The target is a C1q domain-containing protein from the mussel genus Mytilus.

Target sequence: MPAFTASLSSAQNINANDVVTFDKVWTKNGNHYDPNTGIFQAPREGLYHVSTTVMSASGKNVFVHIWQNENKTVALYPGPGYSEATANMVLHLKKGDKVTVRGGDNPDLFSSSENYCLFSAYLIA
Starting binder: MVEREIREGDLVAVVERNGDERTVTVEFRIDGEIFVVRLDVSGKTDEEIEEKAREAIRILREMIRAR

Backbone model:
């Protein structure tokens, strides 16, 4: 069944609306998440659990959204000082729907070899 | 555009329309975590939407309990 978990292995500073590329893939079933593009594409219609954690850098907040296709769903907006925010979502996705994490106005994500930022999804049923 | 809200206890399911798409969403935020259920209700009747809203609320309560 479709599943993946990926993290950021280092800080990623991007432009507004750019896709965050969670480069370190921990677990996958199928090849539905592409670490080079940061896109998860649902291979089947169903209910998916989707989760994302982001962390801010010391002097800046970070602002990102989780997108379904070209539509924003929720924002993650932790304050400065290595603060974390997590979204835990159950989304109805159609076959071919794309889920991404994209930068907002302050799109500087902090991470390191300790893997502070995560992106995960799996089909529930 | 918000079309209606369906309340059950401390949770509110919000029905929104965006073009041809309609969704029902329920959210709950605690500390640094956000819990969300969003279901597609495009093409469904008002009665079906209400049932999906209750389903979304039930799913969200289960997510919170599973913490």
């Amino acid at each position: 069944m479709p599943a993946f978990t990926a993290s950021l292995s280092s800080a990623q500073n991007i432009n507004a609306n750019d896709v965050v590329t969670f480069d370190k893939v921990w677990t996958k079933n199928g090849n539905h998440y592409d670490p080079n593009t940061g896109i998860f594409q649902a291979p089947r219609e169903g209910l998916y659990h989707v989760s994302t954690t982001v962390m801010s850098a010391s002097g800046k907040n970070v602002f990102v959204h989780i997108w379904q296709n070209e539509n924003k769903t929720v924002a993650l907006y932790p304050g400065p000082g290595y603060s974390e925010a997590t979204a835990n979502m159950v989304l109805h996705l159609k076959k071919g729907d794309k889920v991404t994490v994209r930068g907002g106005d302050n799109p500087d994500l902090f991470s390191s070899s300790e893997n502070y930022c995560l992106f995960s999804a799996y089909l529930i049923a | 555009m918000v079309e209606r809200e369906i309340r059950e206890g401390d949770l509110v399911a919000v029905v929104e329309r965006n073009g041809d798409e309609r969704t029902v969403t329920v959210e709950f935020r605690i500390d640094g975590e956000i819990f969300v259920v969003r279901l597609d209700v495009s093409g469904k009747t008002d009665e079906e939407i209400e049932e999906k809203a209750r389903e979304a609320i039930r799913i969200l309560r289960e997510m919170i309990r599973a913490r």

Every structure and every outcome below is computed, not measured, so read each effect on binding as a prediction.

## V36->G

V36 sits midway along the binder's fourth strand, which pairs with a target strand running from T86 to H92. With V36 swapped for glycine, the design is expected to be a stronger binder, and the swap is carried forward.

In the starting design, the valine side chain rests against the target's V74 and M89. Glycine gives up that contact but keeps the backbone hydrogen bonds with the target's N88 and V90. A separate hydrogen bond from the backbone of the binder's I34 to N88 also disappears. On paper that is a net loss of contacts, so they don't explain the predicted gain.

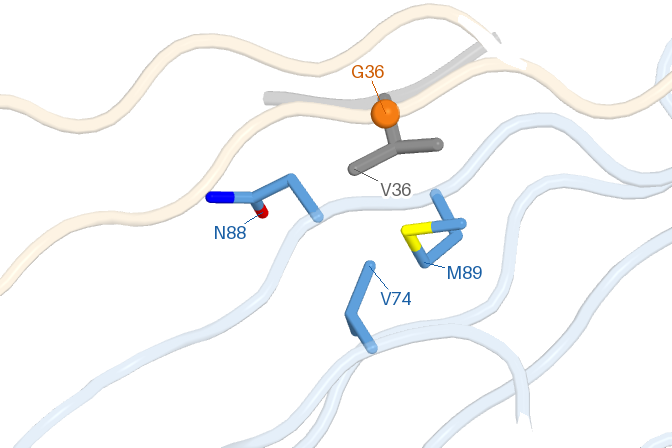
Close-up of V36->G with the target's V74, N88 and M89; the old side chain is gray, the new one orange and the target's residues blue. Each close-up shows one of several predicted models, with close polar atoms joined by dashes; a bond that most other predictions lack is treated as absent in the text.

## E27->S and G32->N

Two swaps arrive together here, E27->S on the third strand and G32->N in the loop just before the fourth. The pair is expected to make a stronger binder than the working design, and both swaps stay.

Residue 27 has only a slight contact with the target's V74, before and after. At position 32, glycine offers just a backbone hydrogen bond with the target's T86. Asparagine keeps it, and its side chain adds a hydrogen bond to the backbone of E84. That new polar contact may well help, but since the swaps were never tried apart, serine could share the credit.

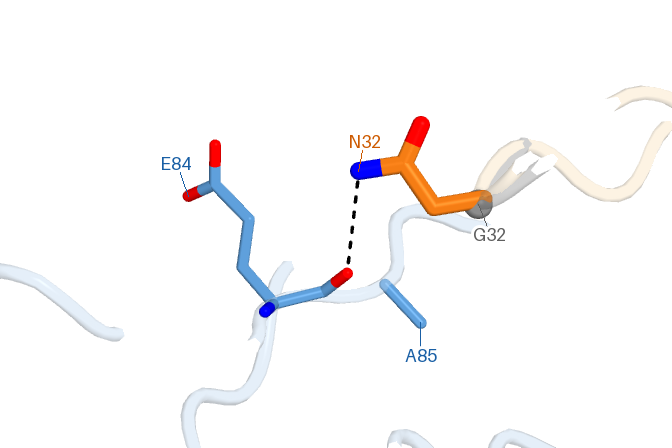
Close-up of G32->N with the target's E84 and A85.

## N18->D and L39->P

This design combines N18->D on the second strand with L39->P near the end of the fourth. It is expected to be a much weaker binder, so the working design stays as it was.

N18 lies at the edge of the interface, lightly touching the target's N71, and aspartate does the same. L39 makes light contact with the target's L47 and H92, while proline reaches only H92. The larger changes are farther away: the binder's helix residues I59 and M63 lose their contacts with the target's V90 and M89. Proline is rigid and fits poorly in strands, which may be what upsets this region, though this design alone can't separate the two swaps.

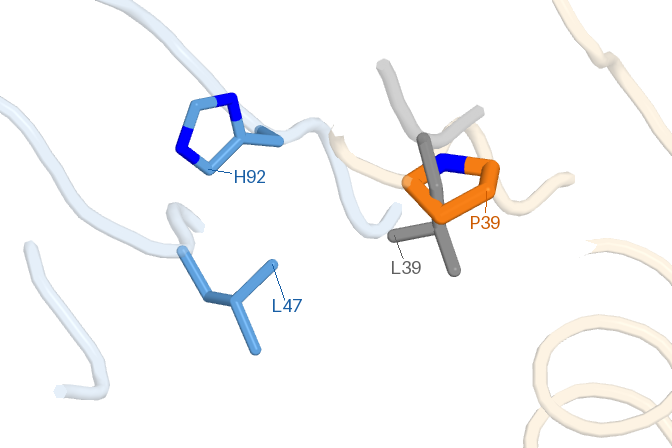
Close-up of L39->P with the target's L47 and H92.

## E33->A and M63->Y

E33 begins the fourth strand, and M63 is on the helix. Replacing them with alanine and tyrosine is expected to give a much weaker binder, and neither swap is kept.

E33 has little contact with the target, and alanine has slightly less. M63 matters more in the model, lying against the target's N88, M89 and V90. Tyrosine holds on to N88 and turns to H49, gaining a hydrogen bond there but leaving M89 and V90. The neighboring I59 also loses V90. A likely reason for the drop is that greasy contacts are traded for a more polar one, although E33->A may contribute too.

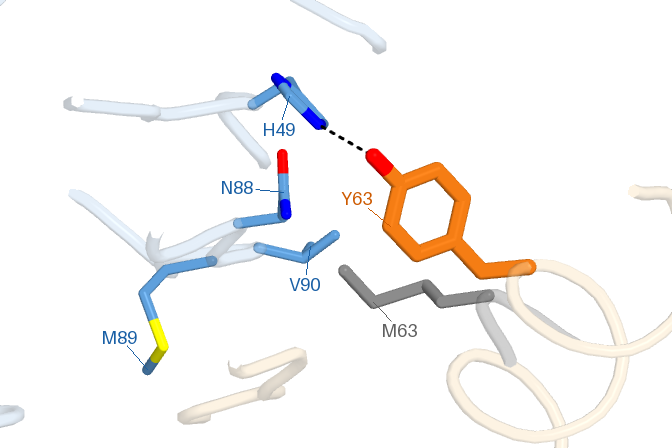
Close-up of M63->Y with the target's H49, N88, M89 and V90.

## I59->R

I59 is the other helix residue facing the target, and it rests on V90. With arginine there, the design is expected to bind about as well as the working design, which remains unchanged.

The contact with V90 goes, and arginine only grazes the target's L47. Swapping a greasy side chain for a charged one might be expected to cost something, yet the prediction hardly moves. This suggests that I59's contact with V90 counts for little by itself.

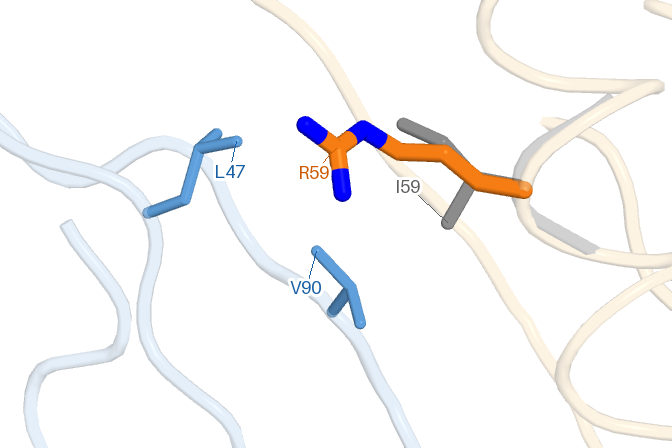
Close-up of I59->R with the target's L47 and V90.

## D40->T

D40 lies at the far end of the fourth strand, against the target's H92 and in the neighborhood of K94. Swapped for threonine, it is expected to leave a weaker binder, and the aspartate stays.

Threonine still touches H92 and even gains a hydrogen bond to it. Meanwhile the binder's V37 loses its contact with V90, and R38 loses its contact with T73. One plausible reason is the missing negative charge: in the starting design, D40 forms a salt bridge with the target's K94, which threonine cannot do.

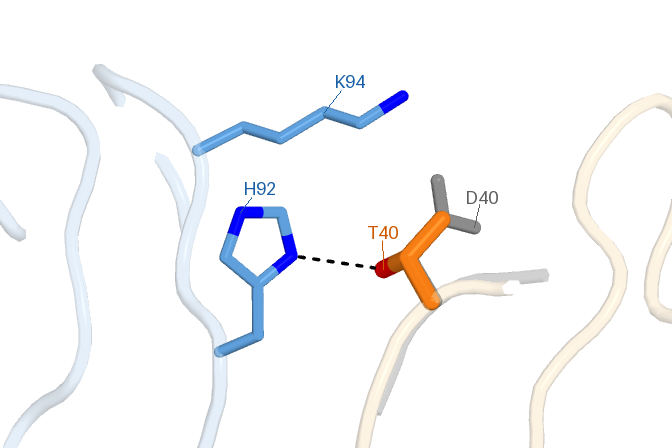
Close-up of D40->T with the target's H92 and K94.

## G36->E

Back at position 36, the working design's glycine becomes glutamate. The result is expected to be a weaker binder, and glycine is retained.

The backbone hydrogen bonds with the target's N88 and V90 survive, and the new side chain lies against V74 and M89, as the original valine did. Here, more contact does not mean better predicted binding. Glutamate's negative charge is probably a poor match for two greasy neighbors.

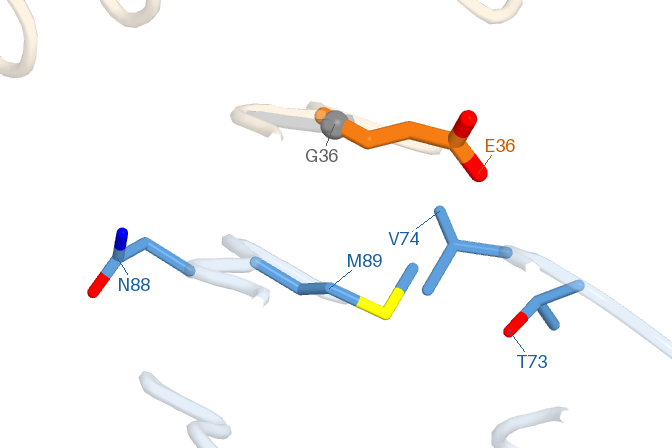
Close-up of G36->E with the target's T73, V74, N88 and M89.

## R38->M

R38 is farther along the fourth strand, where its side chain rests on the target's T73 and its backbone bonds with V90 and H92. Methionine in its place is expected to make a weaker binder, so R38 stays.

All the listed contacts survive the swap, so they don't account for the drop. What does change is the chemistry: methionine is long like arginine but has no positive charge and little ability to form hydrogen bonds. That loss is the likeliest reason.

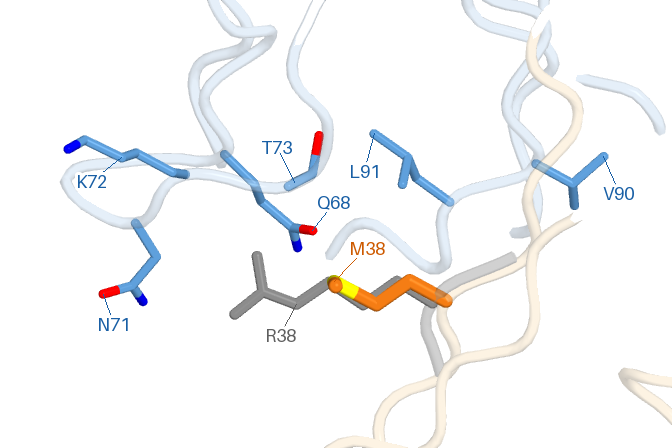
Close-up of R38->M with the target's Q68, N71, K72, T73, V90 and L91.

## F35->I

F35, near the start of the fourth strand, lies against the target's N88. Swapped for isoleucine, it gives a design expected to bind about as well as before, and the working design does not change.

Isoleucine makes only light contact with N88 and M89. Since N88 is polar, an aromatic ring probably gains little from resting on it, which would explain why losing the ring costs so little.

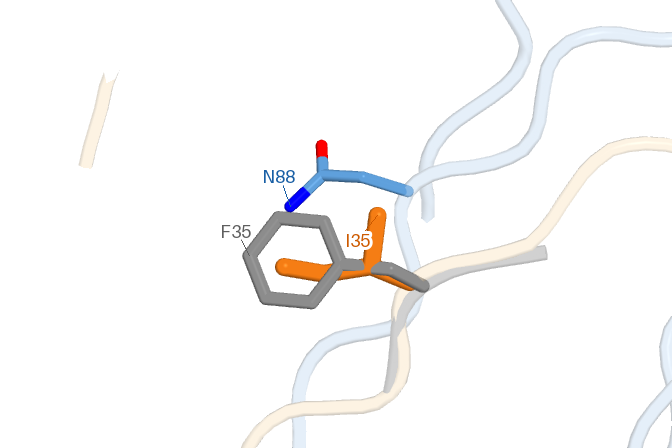
Close-up of F35->I with the target's N88.

## R29->H and R38->Q

This design swaps R29 on the third strand for histidine and R38 for glutamine. It is expected to be a weaker binder, and both arginines remain.

R29 has a slight contact with the target's A75, which histidine loses. Glutamine at 38 keeps the contact with T73 and the backbone bonds with V90 and H92. Elsewhere, D40 comes away from H92 and M63 from M89, while N18 gains a hydrogen bond to N71 and I34's backbone gains one to N88. Glutamine is polar but uncharged, so the result fits the idea that position 38 favors a positive charge, though R29->H may share the blame.

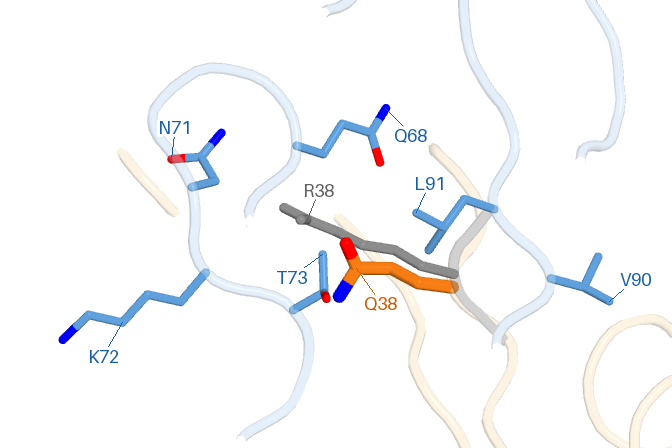
Close-up of R38->Q with the target's Q68, N71, K72, T73, V90 and L91.

## I34->Q and F35->Y

Two neighbors on the fourth strand change together, I34 to glutamine and F35 to tyrosine. The design is expected to be a weaker binder, and neither swap is adopted.

I34 nestles among the target's V74, L76 and A87. Glutamine keeps V74 and A87, loses L76, and gains a side-chain hydrogen bond to the backbone of A75. Tyrosine stays against N88, much as phenylalanine does. Putting a polar side chain into a greasy pocket is the likelier cost, but the two swaps are not separated.

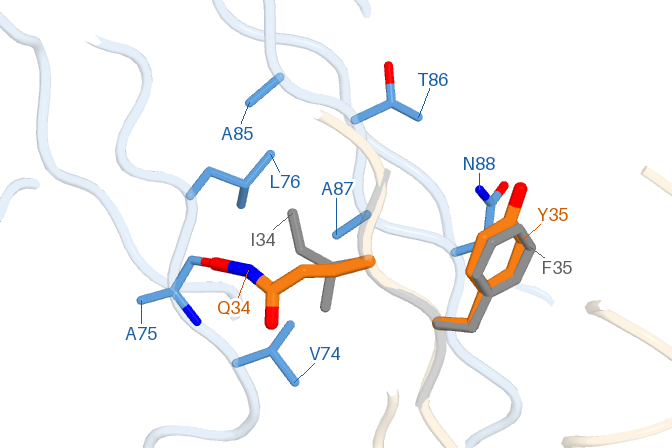
Close-up of I34->Q and F35->Y with the target's V74, A75, L76, A85, T86, A87 and N88.

## V37->I

V37 lies on the fourth strand, against the target's V90. Isoleucine is larger by a single carbon, yet this design is expected to be a much weaker binder, and valine stays.

The contact with V90 itself survives. What disappears is the helix's share: I59 leaves V90, and M63 leaves M89. The extra bulk may simply not fit here, nudging the helix out of place.

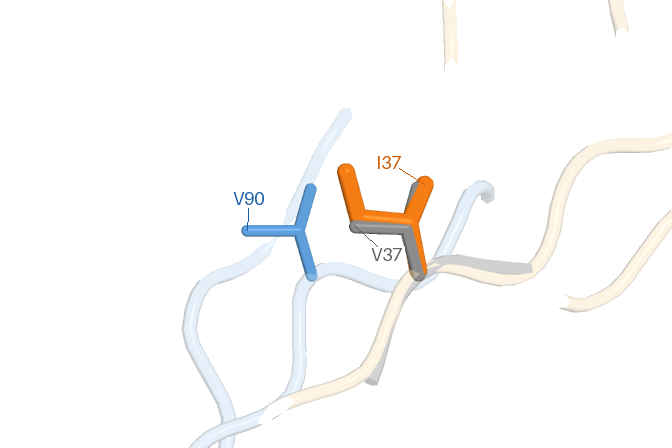
Close-up of V37->I with the target's V90.

## G36->A

Position 36 now receives alanine, the smallest step up from glycine. The design is expected to bind about as well as the working design, which keeps its glycine.

The backbone bonds with N88 and V90 hold, and alanine adds a contact with M89. A small, uncharged side chain seems to be tolerated here without bringing a benefit.

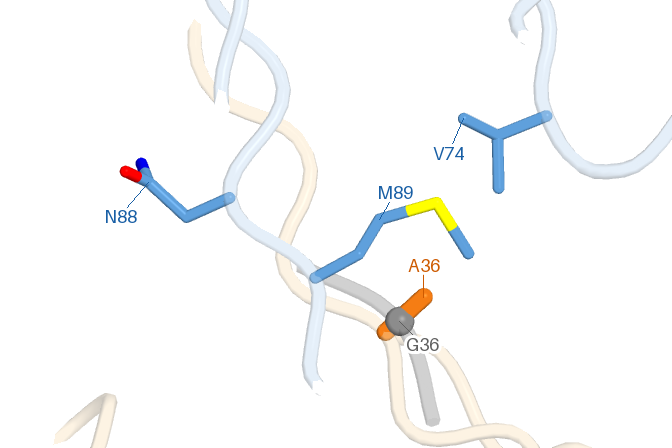
Close-up of G36->A with the target's V74, N88 and M89.

## G36->N

Asparagine is next at the same position. Again the expected binding is about the same, and glycine stays.

Asparagine touches V74 and M89, just as glutamate does, and keeps the same backbone bonds. It is polar but carries no charge, which supports the view that glutamate's charge, rather than polarity alone, is the problem.

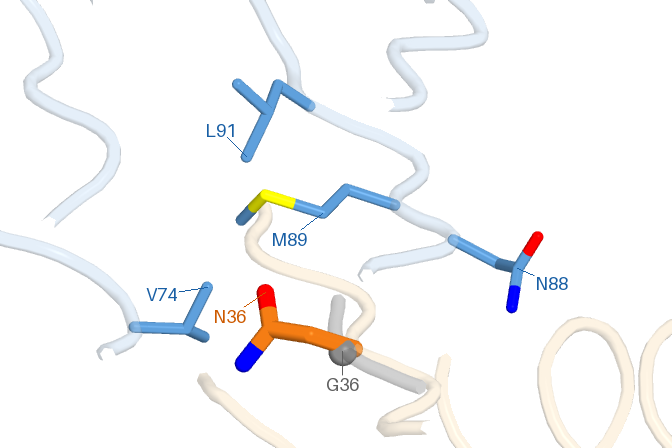
Close-up of G36->N with the target's V74, N88, M89 and L91.

## N18->D

N18->D, seen earlier beside L39->P, is now tried alone. It is expected to bind about as well as the working design, and N18 is kept.

The light contact with the target's N71 is the same either way. This also clarifies the earlier pair: with N18->D close to neutral, the large predicted loss there points to proline at 39.

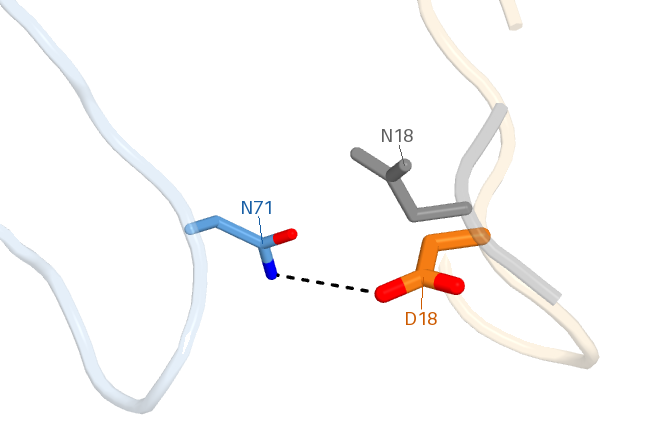
Close-up of N18->D with the target's N71.

## R38->Y

Tyrosine takes its turn at position 38. This design is expected to be a weaker binder, and arginine holds its place.

Tyrosine stays on T73, adds a contact with L91 and preserves the backbone bonds, while N18 gains a hydrogen bond to N71. Even with these extras the prediction falls. Like methionine and glutamine, tyrosine lacks arginine's positive charge, the one feature all three swaps remove.

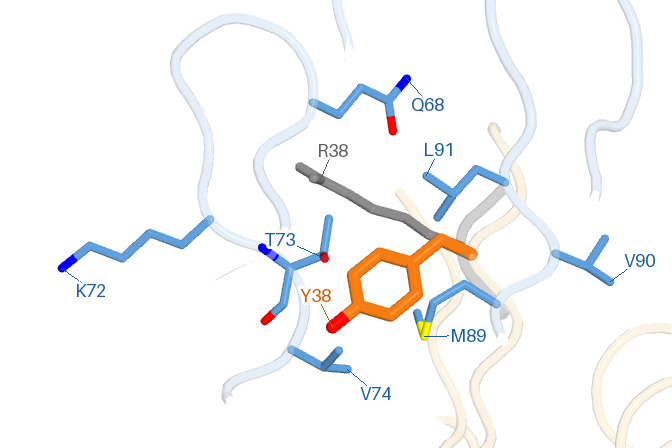
Close-up of R38->Y with the target's Q68, K72, T73, V74, M89, V90 and L91.

## T25->L

T25 is on the third strand, beside the interface but without a steady contact to the target. Swapped for leucine, it is expected to make a stronger binder, and the swap joins the working design.

Leucine reaches the target's T73 and rests against it. A larger, greasier side chain probably covers surface that threonine leaves open.

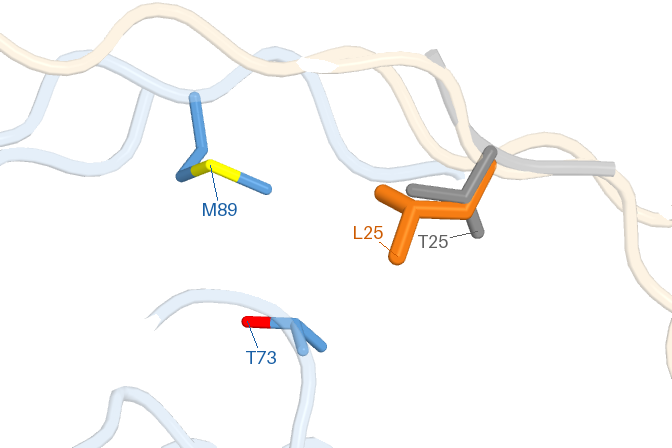
Close-up of T25->L with the target's T73 and M89.

## The final design

The best design overall is this last one, carrying T25->L, E27->S, G32->N and V36->G. It is expected to be a far stronger binder than the starting design, and its modelled interface is a confident one.

Final binder: MVEREIREGDLVAVVERNGDERTVLVSFRIDNEIFGVRLDVSGKTDEEIEEKAREAIRILREMIRAR

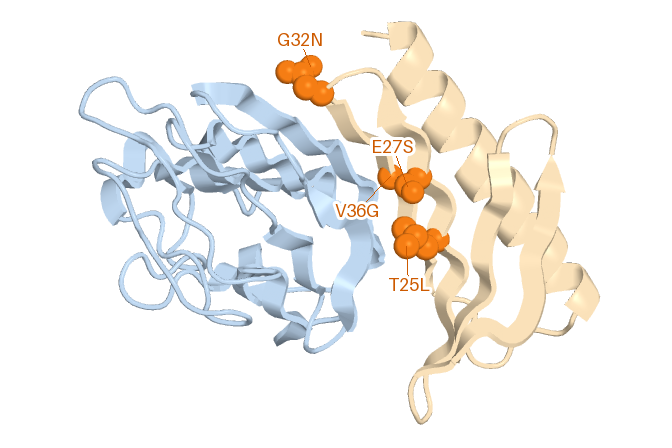
The whole final complex, with the target in pale blue, the binder in pale orange and the side chains that differ from the start as orange spheres.

## What this target wants from a binder

The predictions favor a strand that pairs with the target's T86 to H92, backed by a few well-chosen side chains. At 36, glycine, alanine and asparagine are predicted to do about equally well, while valine and glutamate do worse, so keep it small or at least uncharged, and avoid valine. At 38, keep arginine: every uncharged replacement is predicted to weaken binding, though glutamine came with a second swap. At 40, aspartate is favored over threonine, near H92 and K94.

Greasy side chains suit other spots. Leucine at 25 covers T73, and valine at 37 should not grow even to isoleucine. Isoleucine at 34 and methionine at 63 look worth keeping, though their polar replacements were only tested alongside other swaps. Asparagine at 32 offers a hydrogen bond to E84's backbone, with its credit shared with serine at 27. Avoid proline at 39.

Positions 18, 35 and 59 are more forgiving, at least of the single swaps tried. The broader lesson is that counting contacts is not enough: at 36 and 38, side chains that keep or add contacts are still predicted to bind less well when their chemistry is wrong for the spot.